# PqqD family protein: nanobody edits at the S29–V33 loop site

The most distinctive feature of this site is a leucine in a loop of the target, a PqqD family protein from Clostridiales bacterium. It is a greasy side chain beside a serine and an asparagine, so a binder here has to satisfy oil and water within a few residues. The binder is a nanobody. Everything below is in silico: structures and outcomes alike are computed, the outcomes from a model's own scoring of the interface, and nothing has been measured.

Target sequence: MKIKNGFILSRVGDDMVAVATGELSGEFSNLIVLNSVGTFLWEKLSAEGGADAESLASAVLEEYEIDEKTARADISVFLDRLSAAGILEN

Starting design: QVQLQESGGGLVQAGGSLRLSCAGSGRISDFLFMAWFRQAPGKEREFVSSINIRVGNTVYRDSVKGRFTIARDNAANAVYLQMNSLKPEDTAVYYCAAIREGEREFYWGQGTQVTVSS

Predicted complex (target, then binder):
């Protein structure tokens, strides 16, 4: 899974804001606000080769003090939201 | 260089209303998004609302949904934030922000103080 090319991230206080640019901006008309965990996941999904749910779970458990069940559930919700919005590509 | 200027802040009783406006040195139709952020004393700046300038789609922070309305007015060359049912926790400096197509950073205004007394 990989985030489509054409998003930029801009930091605003504690938040990160994702904005679609170029051709993608016609498809994604809402400004996207991410908390710190959402930003962490977004950056992993934007990296070359993308990421899968297992690699994201491993990365979150290494970076954050959170139990595995909660981490996997939160990642699943996040990925479902991005997929439903059409932001992800294979 | 773009310059943004906020106006309409002030002191108001809880339950009252204020309307903030943001105007730029250029045309607002040149932006992709305009947004409002706020910063309360001792806190980080936080998102309040945004509008896609071309399409008109809006996004709101959950705590302001149903009370705040963002709108664009191309004839007045401005973006507004109508704030109703104000609460003491809405007390903050409110900042206008804007981003152009293809740019990586927001432009920021200087901020306008909103104080809600109980």
């Amino acid at each position: 899974m990989k985030i489509k090319n054409g998003f930029i991230l801009s930091r605003v206080g504690d938040d990160m804001v994702a904005v679609a640019t170029g051709e993608l901006s016609g498809e994604f008309s809402n400004l996207i606000v991410l908390n710190s965990v959402g930003t962490f996941l977004w950056e992993k999904l934007s990296a070359e080769g993308g990421a899968d749910a297992e690699s994201l779970a491993s990365a979150v458990l290494e970076e954050y003090e959170i139990d595995e069940k909660t981490a996997r559930a939160d990642i699943s919700v996040f990925l479902d939201r991005l997929s439903a919005a059409g932001i992800l590509e294979n | 260089q773009v310059q943004l200027q906020e106006s309409g802040g002030g002191l108001v009783q809880a339950g009252g209303s204020l309307r903030l406006s943001c105007a730029g040195s250029g045309r607002i139709s040149d932006f992709l998004f305009m947004a409002w952020f706020r910063q309360a004393p001792g806190k980080e700046r936080e998102f309040v609302s945004s509008i896609n300038i071309r399409v008109g789609n809006t996004v709101y922070r959950d705590s302001v949904k149903g009370r705040f309305t963002i709108a664009r007015d191309n004839a007045a060359n401005a973006v507004y934030l109508q704030m109703n049912s104000l609460k003491p926790e809405d007390t903050a400096v409110y900042y206008c922000a804007a981003i152009r197509e293809g740019e990586r950073e927001f432009y920021w205004g200087q901020g306008t103080q909103v104080t809600v007394s109980s």

Numbering runs sequentially along each chain, so it does not follow the usual antibody schemes. The leucine is target L31, with S29 and N30 just before it. In the starting design, the binder's F33 (CDR1), S50 (CDR2) and F106 (CDR3) all meet L31. N52 and N57 in CDR2 hydrogen-bond at S29, and V59 rests on N30. Framework residues F37 and W108 cover target V12, F47 covers target V33, and E44 sits close to D14, a residue of like charge.

## 1. Trial 1: L32A, F33M, F106R

Two edits fall in CDR1 and one in CDR3. The binder's L32 only grazes target V19, A20 and S25. F33 lies against V19, S29, N30 and L31, while F106 covers S10, V12, V17 and L31.

The predicted effect is strongly negative, and the starting design remains the current lead. The model finds no reliable placement for the variant, so its contacts cannot be read. A likely contributor is F106R, which puts a charged side chain where an aromatic one met mostly hydrophobic residues, but the three edits are not separated.

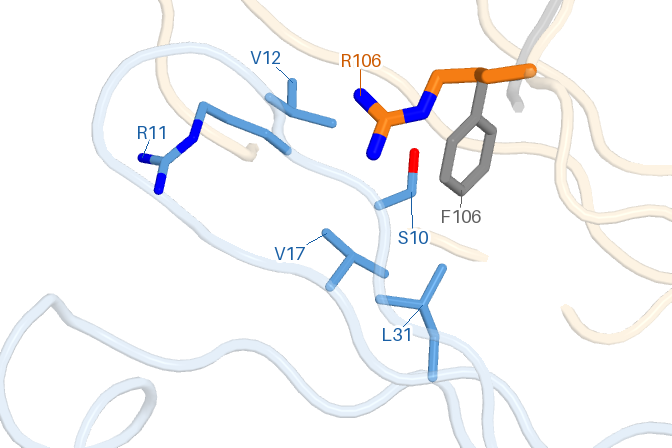
The F106R edit laid onto the earlier design's pose, near target S10, V12, V17 and L31, with the old side chain gray, the new one orange and the target's residues blue. The close-ups each come from a single predicted structure, whose polar contacts are dashed; some don't hold up in repeat predictions, and the text doesn't count them.

## 2. Trial 2: V55T, E101P

V55, in CDR2, has no steady contact with the target. E101, in CDR3, uses its side chain to hydrogen-bond to the backbone of target G22.

The pair scores below the current lead, which stays unchanged. The variant's pose is again uncertain. Proline cannot replace the hydrogen bond made by the E101 side chain, which may explain part of the loss; the share due to V55T is unknown.

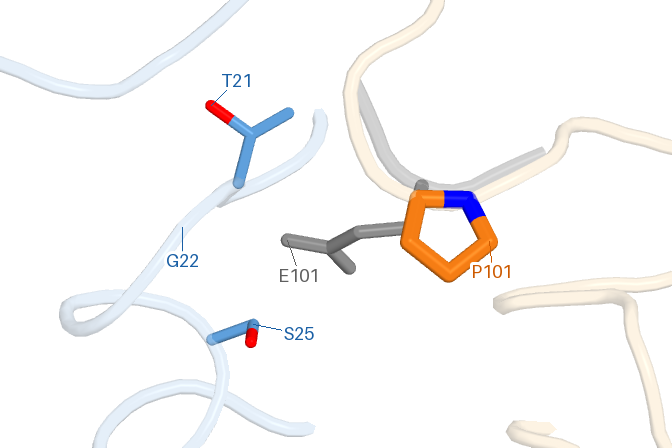
The E101P edit, shown with target T21, G22 and S25.

## 3. Trial 3: F33L, R54H

F33 is the CDR1 aromatic lying across target V19, S29, N30 and L31. R54, in CDR2, makes only passing contact with S25 and G26.

This pair is predicted to be advantageous and becomes the current lead, so L33 and H54 are carried forward. L33 now rests on L31 alone, H54 has no steady contact, and framework F47 gains contact with L31. Perhaps the smaller leucine lets the loop and the framework settle closer together, though the two edits arrive as a pair.

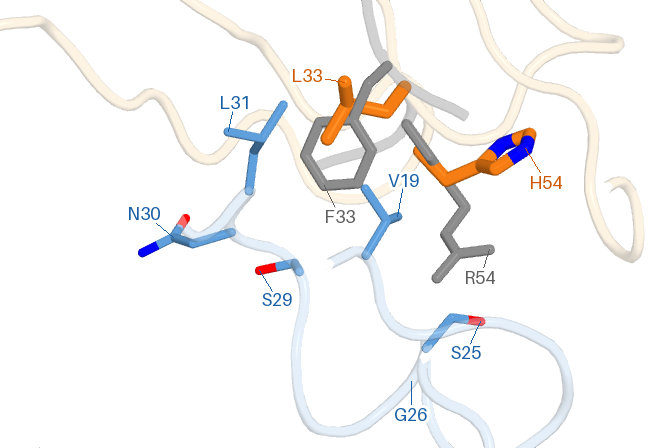
The F33L and R54H edits, shown with target V19, S25, G26, S29, N30 and L31.

## 4. Trial 4: H54R

This edit returns position 54 to the arginine of the starting design. In the current lead, H54 touches nothing steadily.

The edit is predicted to be tolerated: it scores level with the current lead, which keeps H54. R54 merely brushes target S25. A position with so little contact plausibly has little influence. Because this variant differs from the starting design only by F33L, it also suggests that F33L accounts for most of the previous gain.

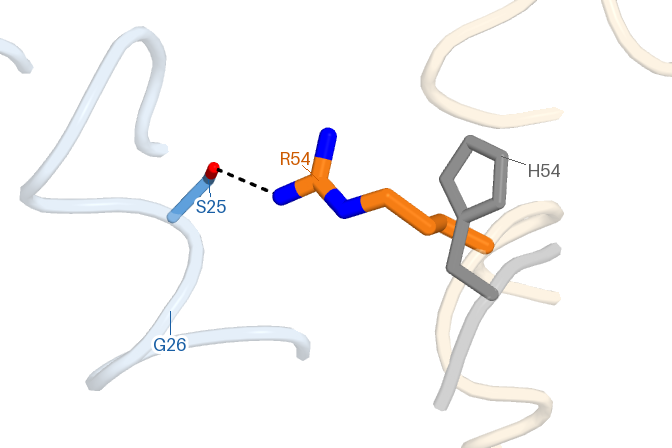
The H54R edit, shown with target S25 and G26.

## 5. Trial 5: N52Y

N52, in CDR2, lies against target S29, and its side chain hydrogen-bonds to that residue's backbone. The edit swaps this compact amide for a large aromatic ring carrying a hydroxyl.

On its own, N52Y is predicted to be damaging, and N52 stays. The new contacts are not resolved with confidence. The likely difficulty is size: tyrosine needs more room than asparagine, and the surrounding residues are unchanged.

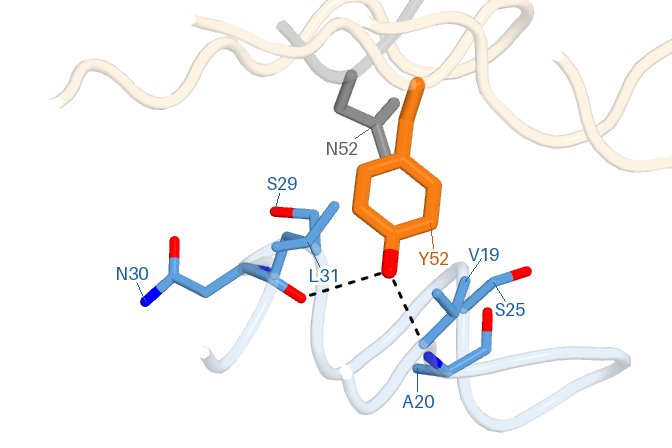
The N52Y edit, shown with target V19, A20, S25, S29, N30 and L31.

## 6. Trial 6: L33I, S50I, E103L

L33 and S50 both rest on target L31, from CDR1 and CDR2. E103, in CDR3, lightly touches I8.

The triple edit scores far below the current lead, which is kept. No dependable arrangement emerges for any of the three new side chains. S50I replaces a small polar residue with a bulkier one, which may crowd the contact with L31, but the trial cannot assign the loss to one edit.

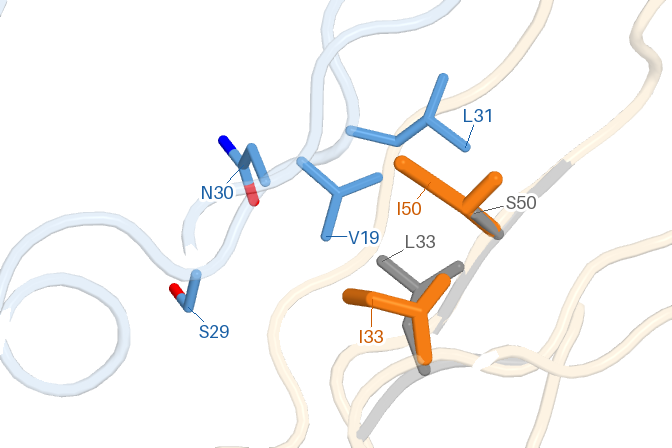
The L33I and S50I edits laid onto the earlier design's pose, near target V19, S29, N30 and L31.

## 7. Trial 7: L33F, V55G, E101P

L33 covers target L31, V55 now lies against S29, and the E101 side chain hydrogen-bonds to the backbone of G22. The edits restore the original aromatic at 33, strip the side chain from 55 and place proline at 101.

The predicted effect is negative, and nothing is carried forward. The model is unsure how this variant sits. Glycine has no side chain to cover S29 and proline cannot keep the E101 bond, so lost contacts are a reasonable explanation, without a ranking among the three.

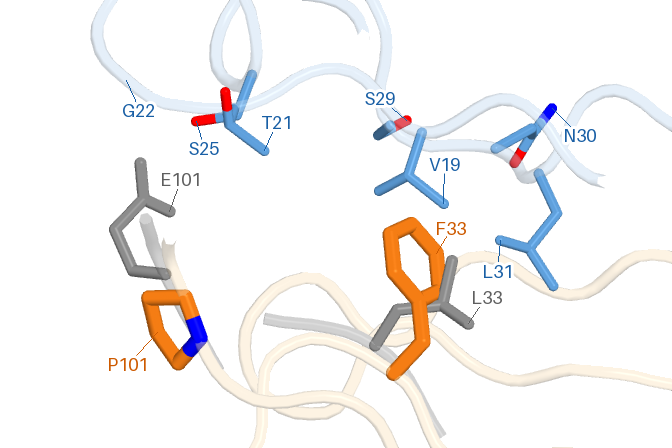
The L33F and E101P edits, shown with target V19, T21, G22, S25, S29, N30 and L31.

## 8. Trial 8: N52T, T58F, R104K

N52 has its packing and hydrogen bond at target S29. T58, also in CDR2, skims N30, and R104 in CDR3 skims I8, L9 and S10.

The combination scores below the current lead, which holds. Here the pose is clear: T52 still lies against S29 but loses the hydrogen bond, F58 finds no steady contact, and K104 keeps the same light touches as R104. The missing bond is the plainest candidate for the loss, although T58F may also contribute.

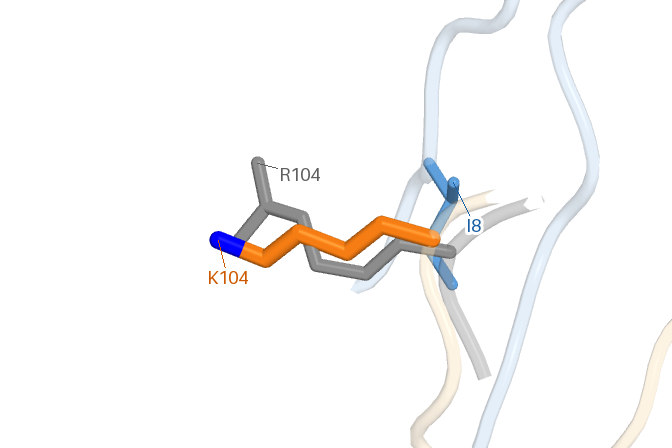
The R104K edit, shown with target I8.

## 9. Trial 9: L33I, N52Y

L33 rests on target L31, and N52 bonds to the backbone of S29. This trial joins two side chains already seen separately, isoleucine at 33 and tyrosine at 52.

The pair is predicted to be damaging, so L33 and N52 remain. Neither new side chain has a trustworthy placement. Changing leucine to isoleucine alters shape but hardly size, so it may not free the space a tyrosine needs.

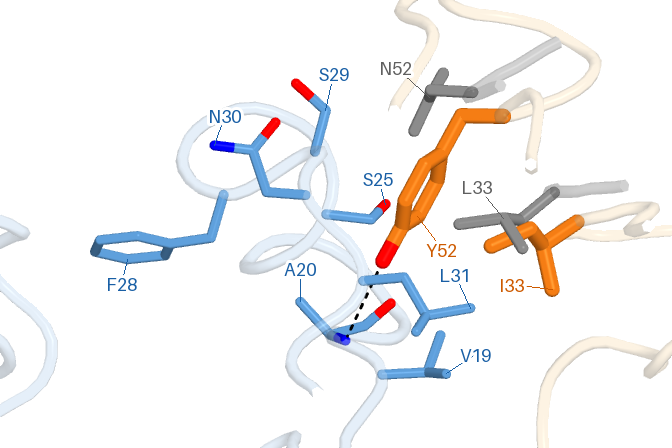
The N52Y and L33I edits, shown with target V19, A20, S25, F28, S29, N30 and L31.

## 10. Trial 10: S50L

S50 is a small CDR2 residue sitting against target L31. The edit lengthens it into a hydrophobic side chain.

Alone, S50L is predicted to be strongly damaging, and S50 stays. The variant has no settled pose. Leucine might seem a natural partner for L31, yet its extra bulk probably does not fit where serine does.

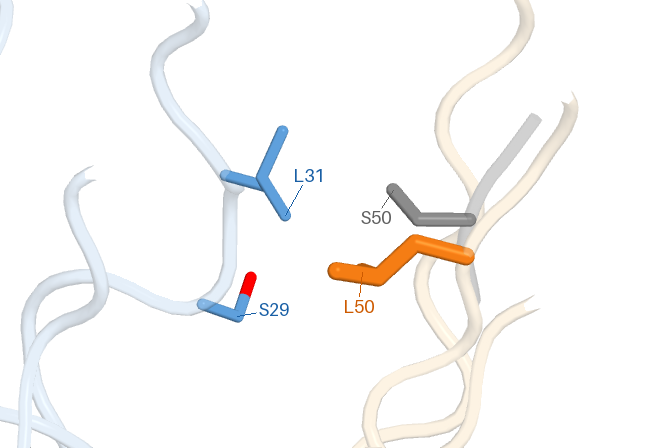
The S50L edit, shown with target S29 and L31.

## 11. Trial 11: N52L, I99M

N52 carries the CDR2 hydrogen bond to the S29 backbone. I99, in CDR3, covers target I8.

The pair scores far below the current lead, which is retained. The new contacts remain undefined. Leucine's side chain cannot hydrogen-bond, a probable cost beside polar S29, but the effect of I99M is not isolated.

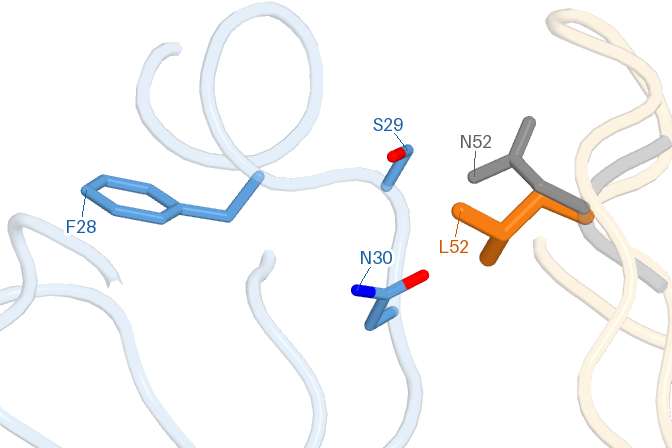
The N52L edit, shown with target F28, S29 and N30.

## 12. Trial 12: L32N, N52K

L32, in CDR1, now lies against target T21, and N52 is bonded at S29. The edits make position 32 polar and position 52 positively charged.

The predicted effect is strongly negative, and neither edit is kept. The modelled pose is unreliable. Lysine is longer than asparagine and charged, which may suit this spot poorly, while L32N gives up a hydrophobic side chain; the trial does not weigh one against the other.

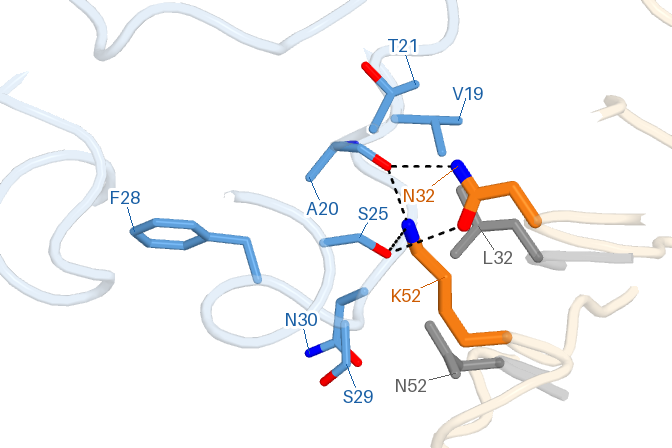
The N52K and L32N edits, shown with target V19, A20, T21, S25, F28, S29 and N30.

## 13. Trial 13: L32V

L32 again starts from its contact with target T21. Valine is shorter but still hydrophobic.

The edit is predicted to be tolerated, with no clear change, and the current lead keeps L32. V32 gives up T21 for light touches on A20 and S25. Retaining a hydrophobic side chain may be enough here.

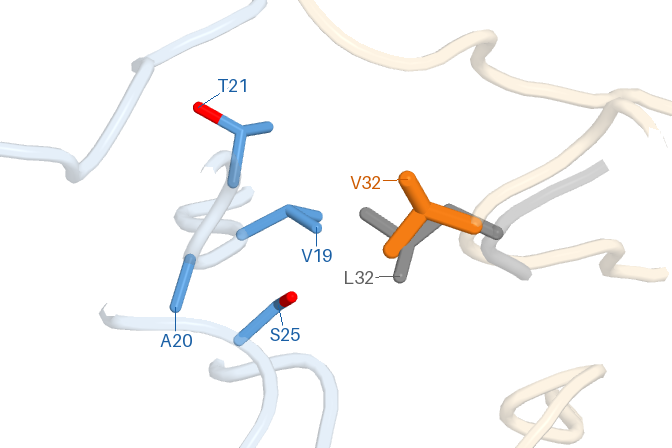
The L32V edit, shown with target V19, A20, T21 and S25.

## 14. Trial 14: L33Q, N57W, R104L

L33 rests on target L31. N57, in CDR2, packs against S29 and hydrogen-bonds to it, and R104 grazes I8, L9 and S10.

Together these edits score far below the current lead, which does not change. The model offers no firm contacts for them. L33Q sets a polar amide against a leucine, a likely penalty, but N57W also replaces a bonded residue and the edits are not tested apart.

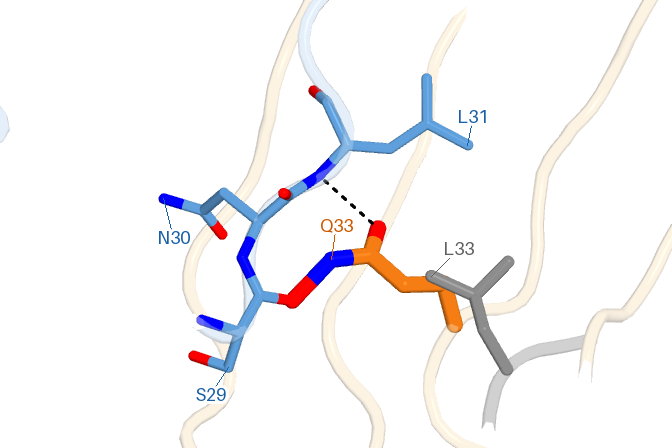
The L33Q edit, shown with target S29, N30 and L31.

## 15. Trial 15: L33I, N52Y, V59T

The first two edits repeat the pair from trial 9. The third is in CDR2, where V59 lies against target N30.

This combination scores above the current lead and replaces it, so I33, Y52 and T59 are carried forward. I33 covers V19 and L31. Y52 reaches V19, S25, S29 and N30, and its side chain hydrogen-bonds to the A20 backbone. T59 bonds to N30 and to the backbone of L31. Elsewhere, I99 gains V19 and R104 gains I8, while V55's packing on S29 and E101's bond to G22 are lost. Compared with trial 9, V59T is the only difference, so its hydroxyl beside polar N30 probably makes the other two edits workable.

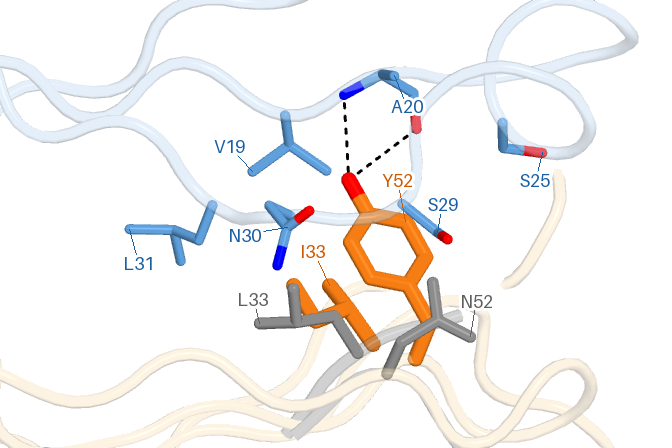
The N52Y and L33I edits, shown with target V19, A20, S25, S29, N30 and L31.

## 16. Trial 16: S50R, I99V

S50 still sits against target L31, and I99 now covers both I8 and V19.

The pair is predicted to be strongly damaging, and the current lead stands. Its pose cannot be trusted. Arginine is both large and charged, a doubtful replacement for a small residue facing leucine, though I99V may add to the loss.

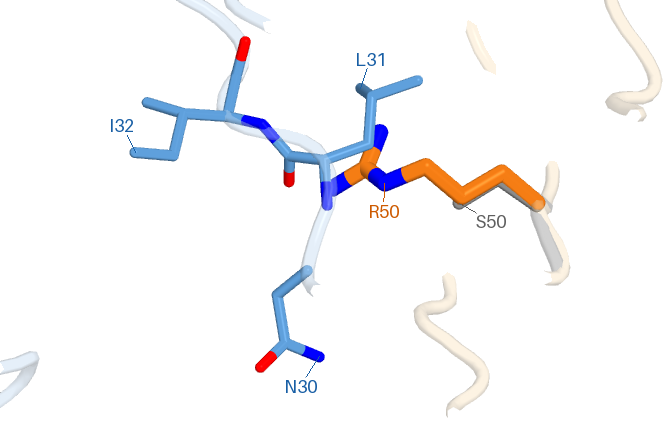
The S50R edit laid onto the earlier design's pose, near target N30, L31 and I32.

## 17. Trial 17: V55T

V55 now makes only slight contact with target S29. Threonine is similar in size but carries a hydroxyl.

The predicted effect is positive, and T55 enters the current lead. T55 packs against S29 and hydrogen-bonds to it, while T59 gains packing on L31. The added hydroxyl beside a polar serine is the likely reason.

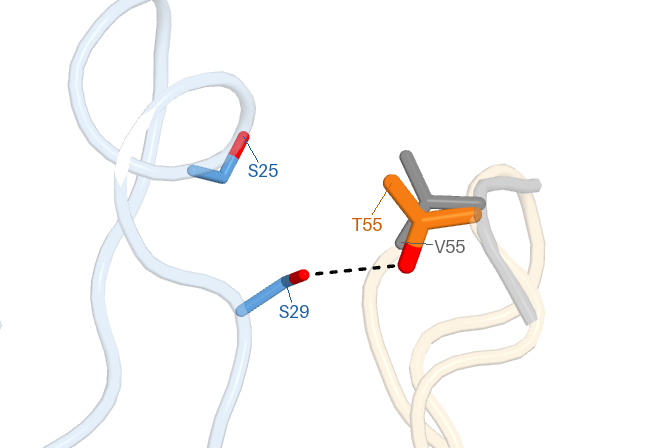
The V55T edit, shown with target S25 and S29.

## What this target wants from a binder

The last lead is the best design overall, predicted to be far better than the start. It carries F33I, N52Y, R54H, V55T and V59T.

Final design: QVQLQESGGGLVQAGGSLRLSCAGSGRISDFLIMAWFRQAPGKEREFVSSIYIHTGNTTYRDSVKGRFTIARDNAANAVYLQMNSLKPEDTAVYYCAAIREGEREFYWGQGTQVTVSS

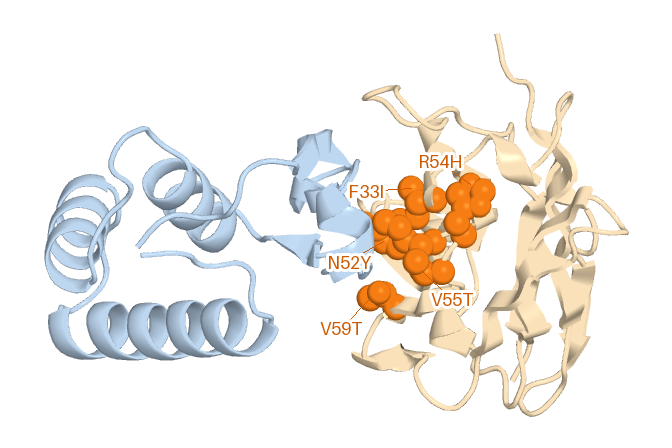
The whole final complex, with the target pale blue, the binder pale orange and the side chains that differ from the start as orange spheres.

The predictions favor a mixed surface. Around target L31 and V19, position 33 wants a medium-sized aliphatic side chain: leucine improves on phenylalanine, and isoleucine works alongside Y52 and T59. Position 50 should stay small, since S50L fails alone and isoleucine and arginine appear only in losing combinations.

Around S29 and N30, CDR2 wants side chains that can hydrogen-bond. T55 and T59 do this in the final model, as does N57. Position 52 depends on its neighbors: asparagine serves the earlier leads, while tyrosine pays off only once T59 is present.

Hydrophobic contact matters at the edges too. Position 32 accepts leucine or valine, and F106, F37 and W108 cover the valines at V12 and V17. Position 54 appears open to either histidine or arginine.

The predictions advise against bulk at 50 and tyrosine at 52 without its partner. More tentatively, because each was tried only among other edits, they caution against charge at 106, a polar residue at 33 and proline at 101. E44 remains close to like-charged D14, a possible weakness that no trial tests.